# Shaping a minibinder against a Flavobacteriales four-helix bundle protein

Target sequence: MTVSFENFPIYKKAISFTVKIFKILNHENLHKEFSLKDQLKRATLSISNNIAEGSEYGSNKQFIRFLWIAKGSCAEVRSMLFVLHSLEKIDSEIFNTLNDECLEITKEIYHFIKYLEKSTLDIK

Starting binder sequence: MYEEFMELMYLFQLIMEDYNDKESKEKVIEFMEKNGVDQTKLKEMLENLKTDEEVYDFFDQVGKQL

Here is the predicted structure of the unmutated complex.
Amino acid sequence: MTVSFENFPIYKKAISFTVKIFKILNHENLHKEFSLKDQLKRATLSISNNIAEGSEYGSNKQFIRFLWIAKGSCAEVRSMLFVLHSLEKIDSEIFNTLNDECLEITKEIYHFIKYLEKSTLDIK
Amino acid sequence: MYEEFMELMYLFQLIMEDYNDKESKEKVIEFMEKNGVDQTKLKEMLENLKTDEEVYDFFDQVGKQL
């Protein structure tokens, strides 16, 4: 049986999170915030895209590098969520839900990095 | 080895979600049997996982035998 990045729980969580972000961005009170929406969409997509890309290079070193980029994209997303909340464009319930989910993904990426740094298994 | 690497990464994530999940542990045991991993010490380690570091150590030990 073949496992690939689409089977990874962390990738599935990133996709689910991305869907929630895109649904929120289609809300009417964000209609005219094109630049902010574009930046948030790009940062959110970067999370799952870097998990997928990193998994395909076949080395722990490369996977770790892409996972750090994905983790950084999580921080970028959270920064923009704080901006949206401060602008009163999303309420506290929505903000807390999305922020907590993004933090969970961040923690799972970090655990993955720590394991890969310790692991001697590598596809060379 | 690519398939084993990816499956090991998948199993790592399952165990990290819940150290006590019986189904996840059964999948790890099946993986070790399929790939000829010596389970003498590893089965006890798997059943007694309590910390993230122990999980990292366990999966590193499994990976060393692939």
């Amino acid at each position: 049986m073949t496992v690939s990045f689409e089977n990874f729980p962390i990738y599935k969580k990133a996709i689910s999170f991305t869907v929630k972000i895109f649904k929120i961005l289609n809300h009417e009170n964000l209609h005219k915030e094109f630049s902010l929406k574009d930046q948030l969409k790009r940062a959110t997509l970067s999370i799952s895209n870097n998990i997928a890309e990193g998994s395909e290079y076949g080395s722990n070193k490369q996977f770790i590098r892409f996972l750090w980029i994905a983790k950084g994209s999580c921080a970028e997303v959270r920064s923009m969520l704080f901006v949206l909340h401060s602008l009163e464009k999303i309420d506290s319930e929505i903000f807390n839900t999305l922020n907590d989910e993004c933090l969970e993904i961040t923690k799972e990426i970090y655990h993955f990095i720590k394991y890969l740094e310790k692991s001697t298994l590598d596809i060379k | 080895m690519y398939e084993e690497f990816m499956e090991l990464m998948y199993l790592f994530q399952l165990i990290m979600e819940d150290y006590n999940d019986k189904e996840s542990k059964e999948k790890v045991i099946e993986f070790m049997e399929k790939n000829g991993v010596d389970q003498t010490k590893l089965k006890e380690m798997l059943e007694n996982l309590k910390t993230d570091e122990e999980v990292y150590d366990f999966f590193d030990q499994v990976g060393k035998q692939l």

The target is a four-helix bundle protein from Flavobacteriales. Its binding site brings an N-terminal stretch, including Val3, Phe8, Pro9 and Ile10, alongside a helix bearing His111, Phe112 and Tyr115. A loop containing Thr120, Leu121 and Ile123 follows that helix, and Glu56, Asn60 and Phe63 lie nearby. The 66-residue binder meets this surface mainly with helices 1 and 4.

All structures here are predicted, and the effect of each substitution is inferred from the computed interface, not measured. Each mutant of the binder is made from, and compared with, the best design so far, called the baseline.

## Around the target's aromatic patch

Asp52Gln is predicted to be neutral. On binder helix 4, the aspartate only grazes target His111, whereas glutamine lies against it and forms a hydrogen bond. The added contact brings no clear advantage, so the starting design remains the baseline.

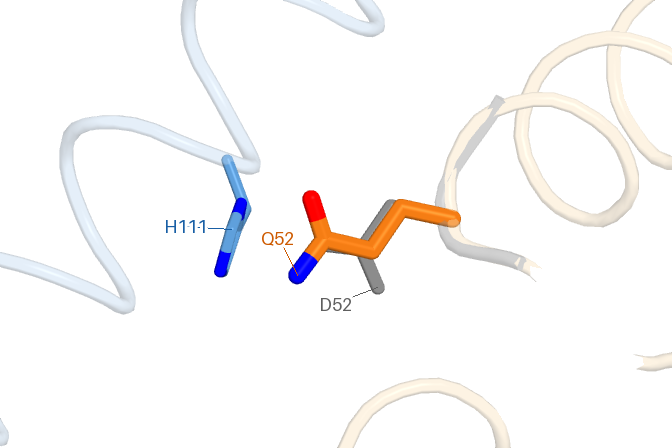
Asp52Gln beside target His111, with the old side chain in gray, the new one in orange and the target residue in blue. Each close-up shows one of several predicted models, with close polar atoms joined by dashes; only those that persist from model to model count as bonds in the text.

With Phe12Met, predicted affinity is much lower. Binder Phe12, on helix 1, rests against target His111, Phe112 and Tyr115. The mutant cannot be placed reliably on the target, so its contacts are unknown, but a flexible chain is probably a poor substitute for a flat ring among these aromatic neighbours.

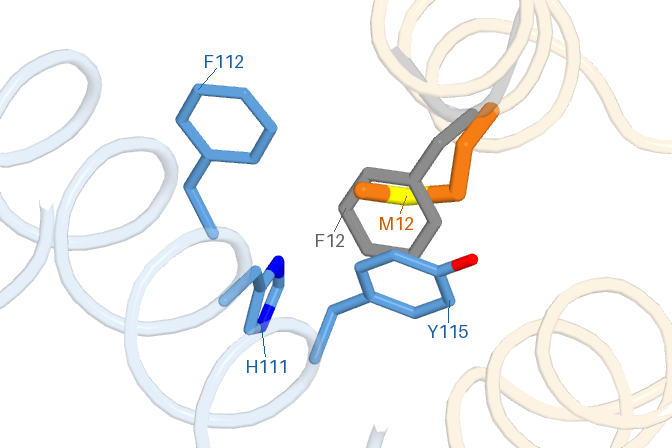
Phe12Met with target His111, Phe112 and Tyr115.

Phe59Ile is predicted to impair binding. The original ring, on binder helix 4, touches target Tyr115. No dependable model of the mutant complex emerges, though the shorter, branched isoleucine may fail to reproduce that packing.

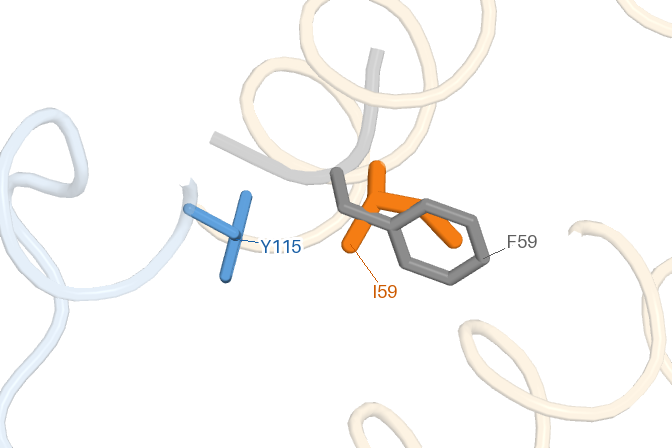
Phe59Ile next to target Tyr115.

Phe12Tyr gives a poorer predicted binder, with an uncertain binding geometry. Tyrosine keeps the ring that meets target His111, Phe112 and Tyr115, so aromatic character alone seems insufficient. Its hydroxyl may lack room or a hydrogen-bonding partner.

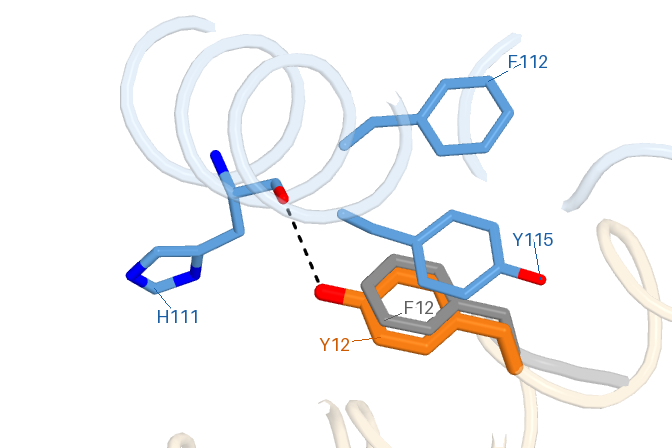
Phe12Tyr with target His111, Phe112 and Tyr115.

For Gln13Ile, predicted affinity decreases sharply. Binder Gln13 fits against target Phe8, Pro9, Ile10 and Phe112, and hydrogen-bonds to the backbone of Ile10. The mutant's placement is unresolved, but an isoleucine side chain cannot make that bond, which plausibly contributes to the loss. Even a largely hydrophobic patch can expose backbone groups that need a polar partner.

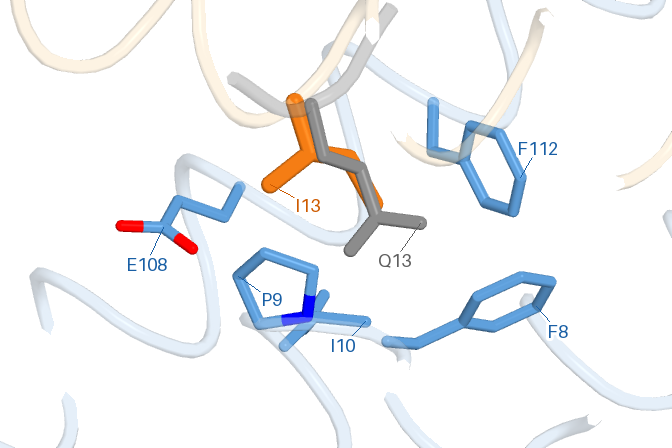
Gln13Ile among target Phe8, Pro9, Ile10, Glu108 and Phe112.

Met9Phe is predicted to be deleterious. Binder Met9 reaches from helix 1 into a hydrophobic cluster of target Phe8, Phe112, Tyr115 and Leu116. A rigid ring may be too bulky here, although the mutant model is too uncertain to show a clash.

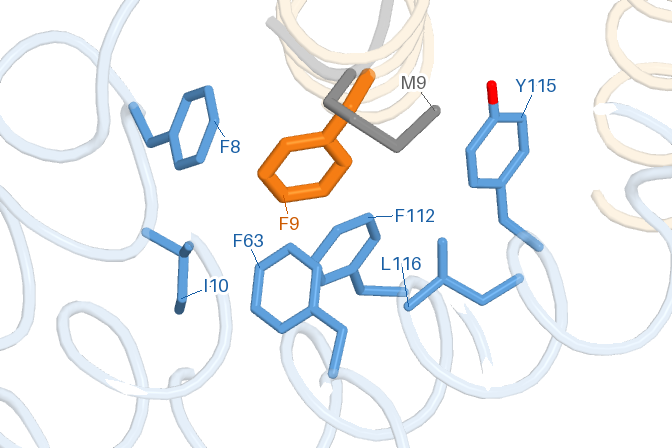
Met9Phe among target Phe8, Ile10, Phe63, Phe112, Tyr115 and Leu116.

Met16Leu lowers predicted affinity. Further along helix 1, binder Met16 leans on target His111. Leucine's contacts cannot be established, but it may lack the reach of the longer, unbranched methionine.

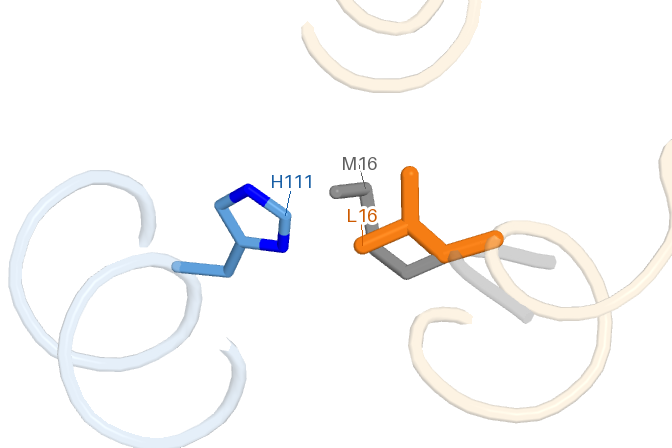
Met16Leu beside target His111.

## The target's C-terminal loop and the adjoining hydrophobic cluster

Leu66Trp is a poorer predicted binder than the baseline, which is still the starting design. The binder's terminal leucine touches target Leu121. The much larger tryptophan may be hard to accommodate, though there is no trustworthy mutant structure to check.

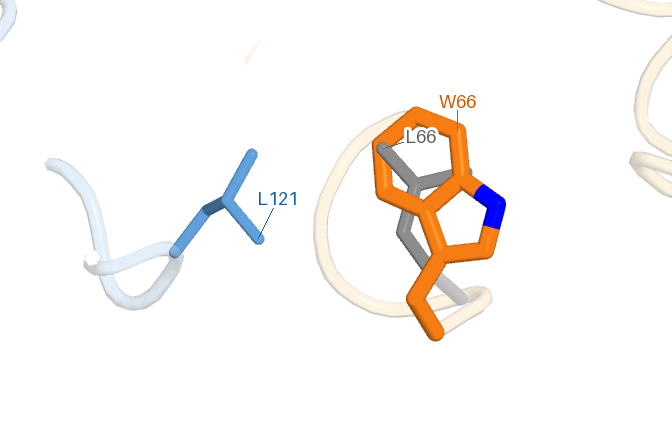
Leu66Trp next to target Leu121.

Met9Leu is predicted to improve binding. Leucine retains contact with target Phe8, Phe112 and Tyr115, and exchanges Leu116 for Phe63. Elsewhere, binder Tyr56 gains packing against target His111, while binder Asp57 loses its packing and salt bridge with target Lys118. Given the phenylalanine result, a compact, branched shape seems to matter at position 9 beyond hydrophobicity alone. This mutant becomes the baseline.

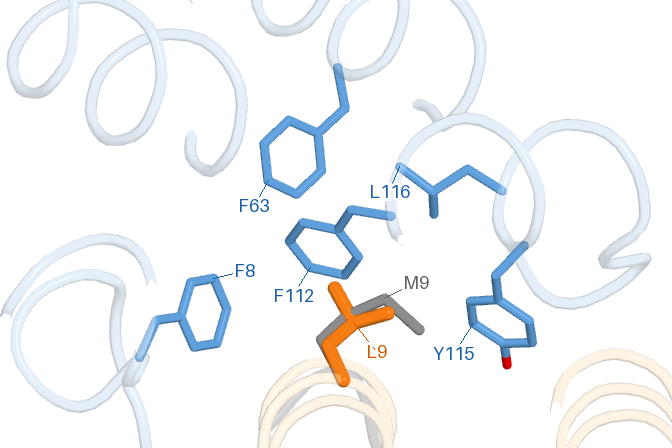
Met9Leu among target Phe8, Phe63, Phe112, Tyr115 and Leu116.

Phe12Leu is predicted to be strongly deleterious and is not kept. Its contacts cannot be assigned with confidence. Leucine is hydrophobic, but presumably cannot replace the broad face that phenylalanine offers to target His111, Phe112 and Tyr115.

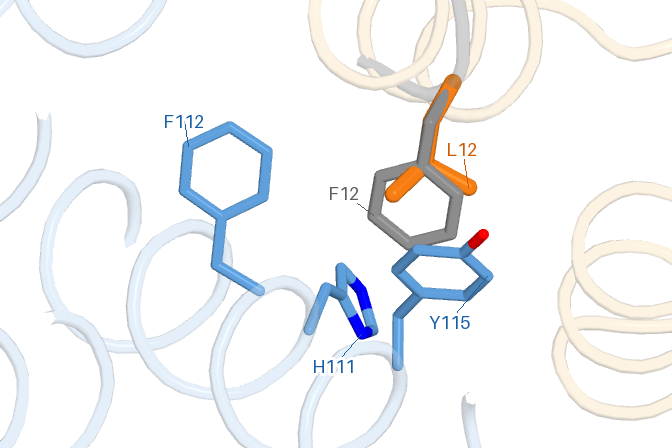
Phe12Leu with target His111, Phe112 and Tyr115.

With Phe5Arg, predicted affinity is higher. In the baseline, binder Phe5 lies against target Leu121, Asp122 and Ile123. Arginine keeps the Leu121 contact and forms a hydrogen bond to target Asn60. Its aliphatic stem and polar tip appear to suit this boundary between nonpolar and polar surface. The baseline is now Phe5Arg+Met9Leu.

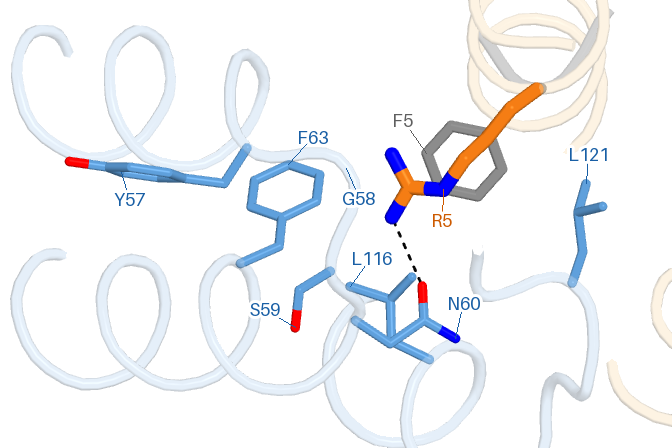
Phe5Arg with target Tyr57, Gly58, Ser59, Asn60, Phe63, Leu116 and Leu121.

Phe12Asn greatly decreases predicted affinity, and no reliable complex is obtained. A small polar amide is unlikely to replace the ring's packing against target His111, Phe112 and Tyr115. Phenylalanine stays. Methionine, leucine and asparagine all cost more than tyrosine, suggesting that the ring matters most and is best left without a hydroxyl.

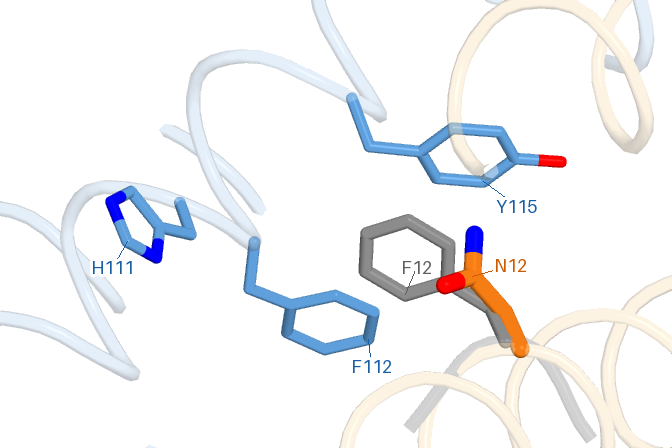
Phe12Asn with target His111, Phe112 and Tyr115.

## The margins of the site

Met6Glu is predicted to impair binding and is set aside. Binder Met6 covers target Val3, Ser4 and Phe8, whereas glutamate keeps only Val3. The hydrogen bond from binder Tyr2 to target Glu56 also disappears. A likely cost is the exchange of nonpolar packing on target Phe8 for a charged group that prefers water.

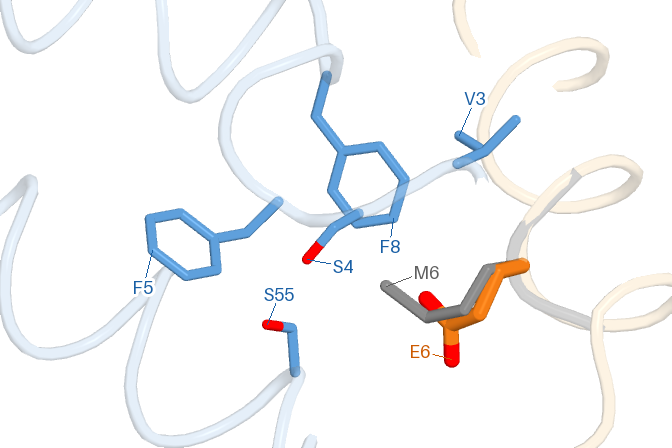
Met6Glu with the target's Val3, Ser4, Phe5, Phe8 and Ser55.

Asp52Pro is predicted to be beneficial and joins the baseline. Proline settles against target His111, which aspartate scarcely reaches. Glutamine also made contact there without benefit, albeit in an earlier baseline, so proline's nonpolar ring or its restraint of the backbone may be what helps. The bond between binder Tyr2 and target Glu56 is lost here too, suggesting that it is dispensable.

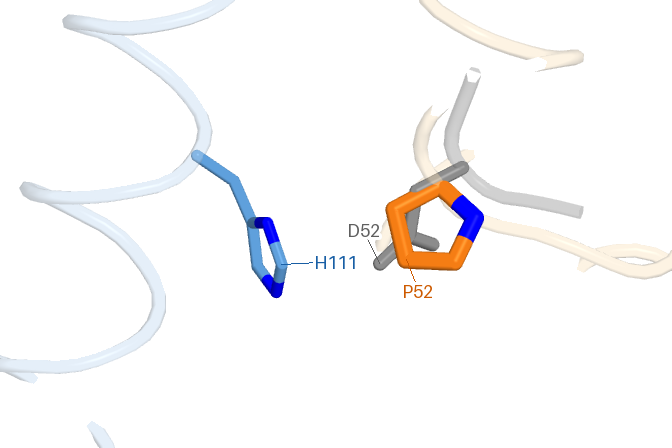
Asp52Pro beside target His111.

For Leu8Gln, predicted affinity is lower. Binder Leu8 makes only glancing contact with target Tyr115 and Leu121, while glutamine hydrogen-bonds to the first and rests against the second. These gains do not explain the result. Leucine, which is retained, may help support the binder's own fold.

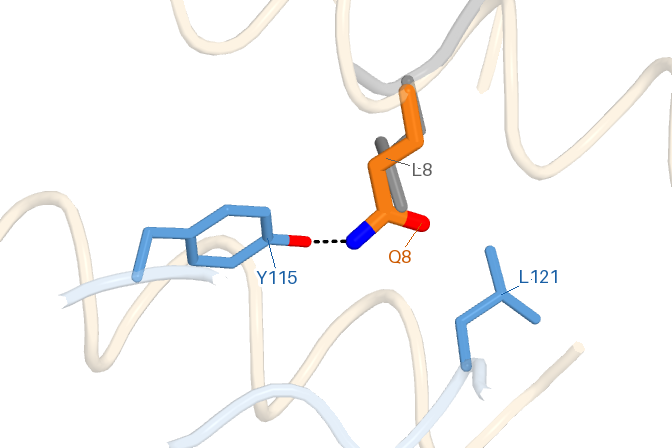
Leu8Gln with target Tyr115 and Leu121.

Lys64Ser leaves predicted affinity about the same. At this position on binder helix 4, both lysine and serine merely brush target Thr120, so there seems to be little interaction to lose.

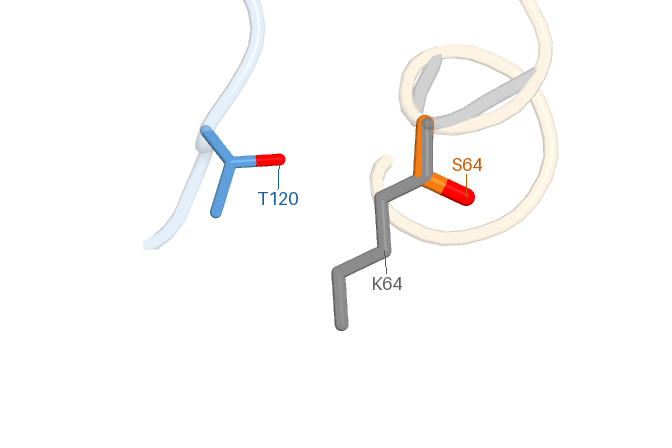
Lys64Ser near target Thr120.

Lys64Asn is also predicted to be neutral. Asparagine turns the marginal contact with target Thr120 into a hydrogen bond, but such a bond may do little more than replace one with water. The baseline keeps Lys64.

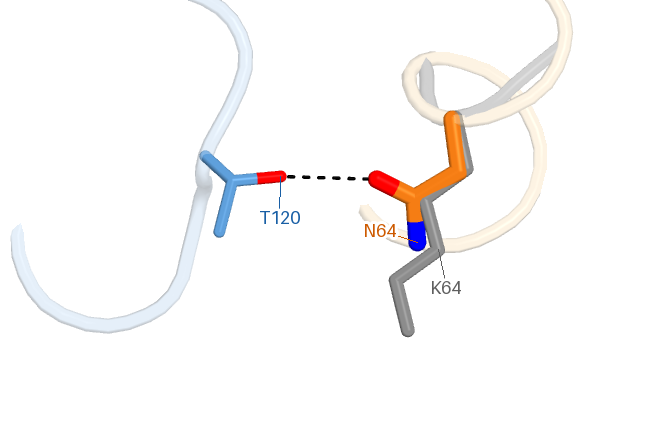
Lys64Asn near target Thr120.

With Glu17His, predicted affinity is essentially unchanged. Binder Glu17 forms a salt bridge with target Lys13 but also sits near the negative charge of target Glu108. Histidine hardly engages either, so the lost attraction and relieved repulsion may cancel. Glutamate remains.

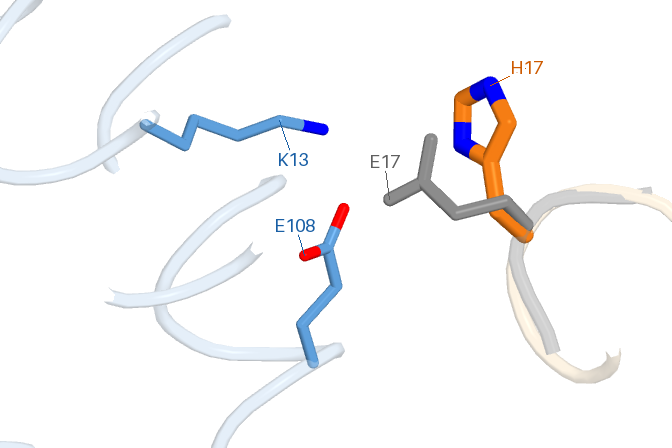
Glu17His with target Lys13 and Glu108.

Tyr2Met is predicted to bind about as well as the baseline and is not adopted. Either side chain, at the start of binder helix 1, contacts target Ile123. Tyrosine's bond to target Glu56 is already absent from this baseline, and nonpolar contact appears to suffice.

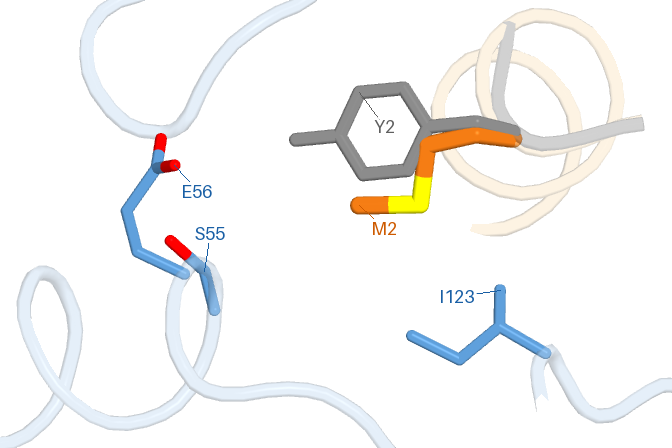
Tyr2Met with target Ser55, Glu56 and Ile123.

## The interface as a whole

The best design is Phe5Arg+Met9Leu+Asp52Pro. It is a far better predicted binder than the starting design, and its interface is modelled with confidence.

Final binder sequence: MYEERMELLYLFQLIMEDYNDKESKEKVIEFMEKNGVDQTKLKEMLENLKTPEEVYDFFDQVGKQL

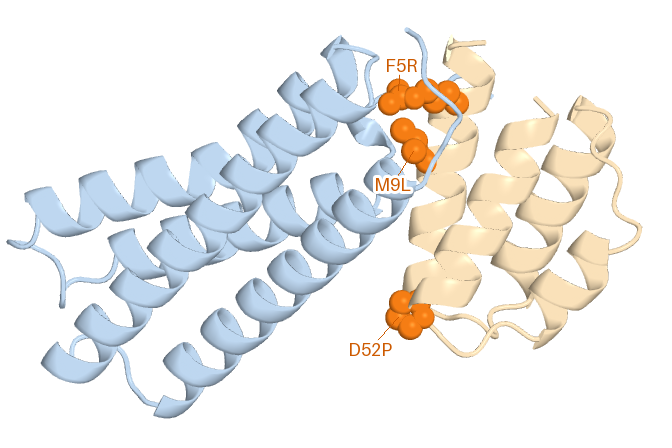
The final complex, with the target in pale blue, the binder in pale orange and the side chains that differ from the start as orange spheres.

Against this target, the predictions favor a binder whose helix 1 closely matches the aromatic patch: a compact leucine at position 9, a plain phenyl ring at 12, and a glutamine at 13 that can bond to the backbone of target Ile10. Around that centre, they favor methionines at 6 and 16, leucine at 8, and an arginine at 5 that spans target Leu121 and Asn60.

Toward the binder's C-terminus, the preferred residues are proline at 52 against target His111, phenylalanine at 59 against target Tyr115, and leucine at 66 against target Leu121. Binder Glu7, Tyr10, Tyr56 and Asp60 also make contacts, but their importance is untested. Positions 2, 17 and 64 tolerate the substitutions tried.

The predictions argue most strongly against removing the ring at binder position 12 or trading the amide at 13 for isoleucine. They also disfavor large rings at 9 and 66, a negative charge at 6 and a polar amide at 8. An extra hydrogen bond at the margin is not, by itself, a dependable route to higher predicted affinity.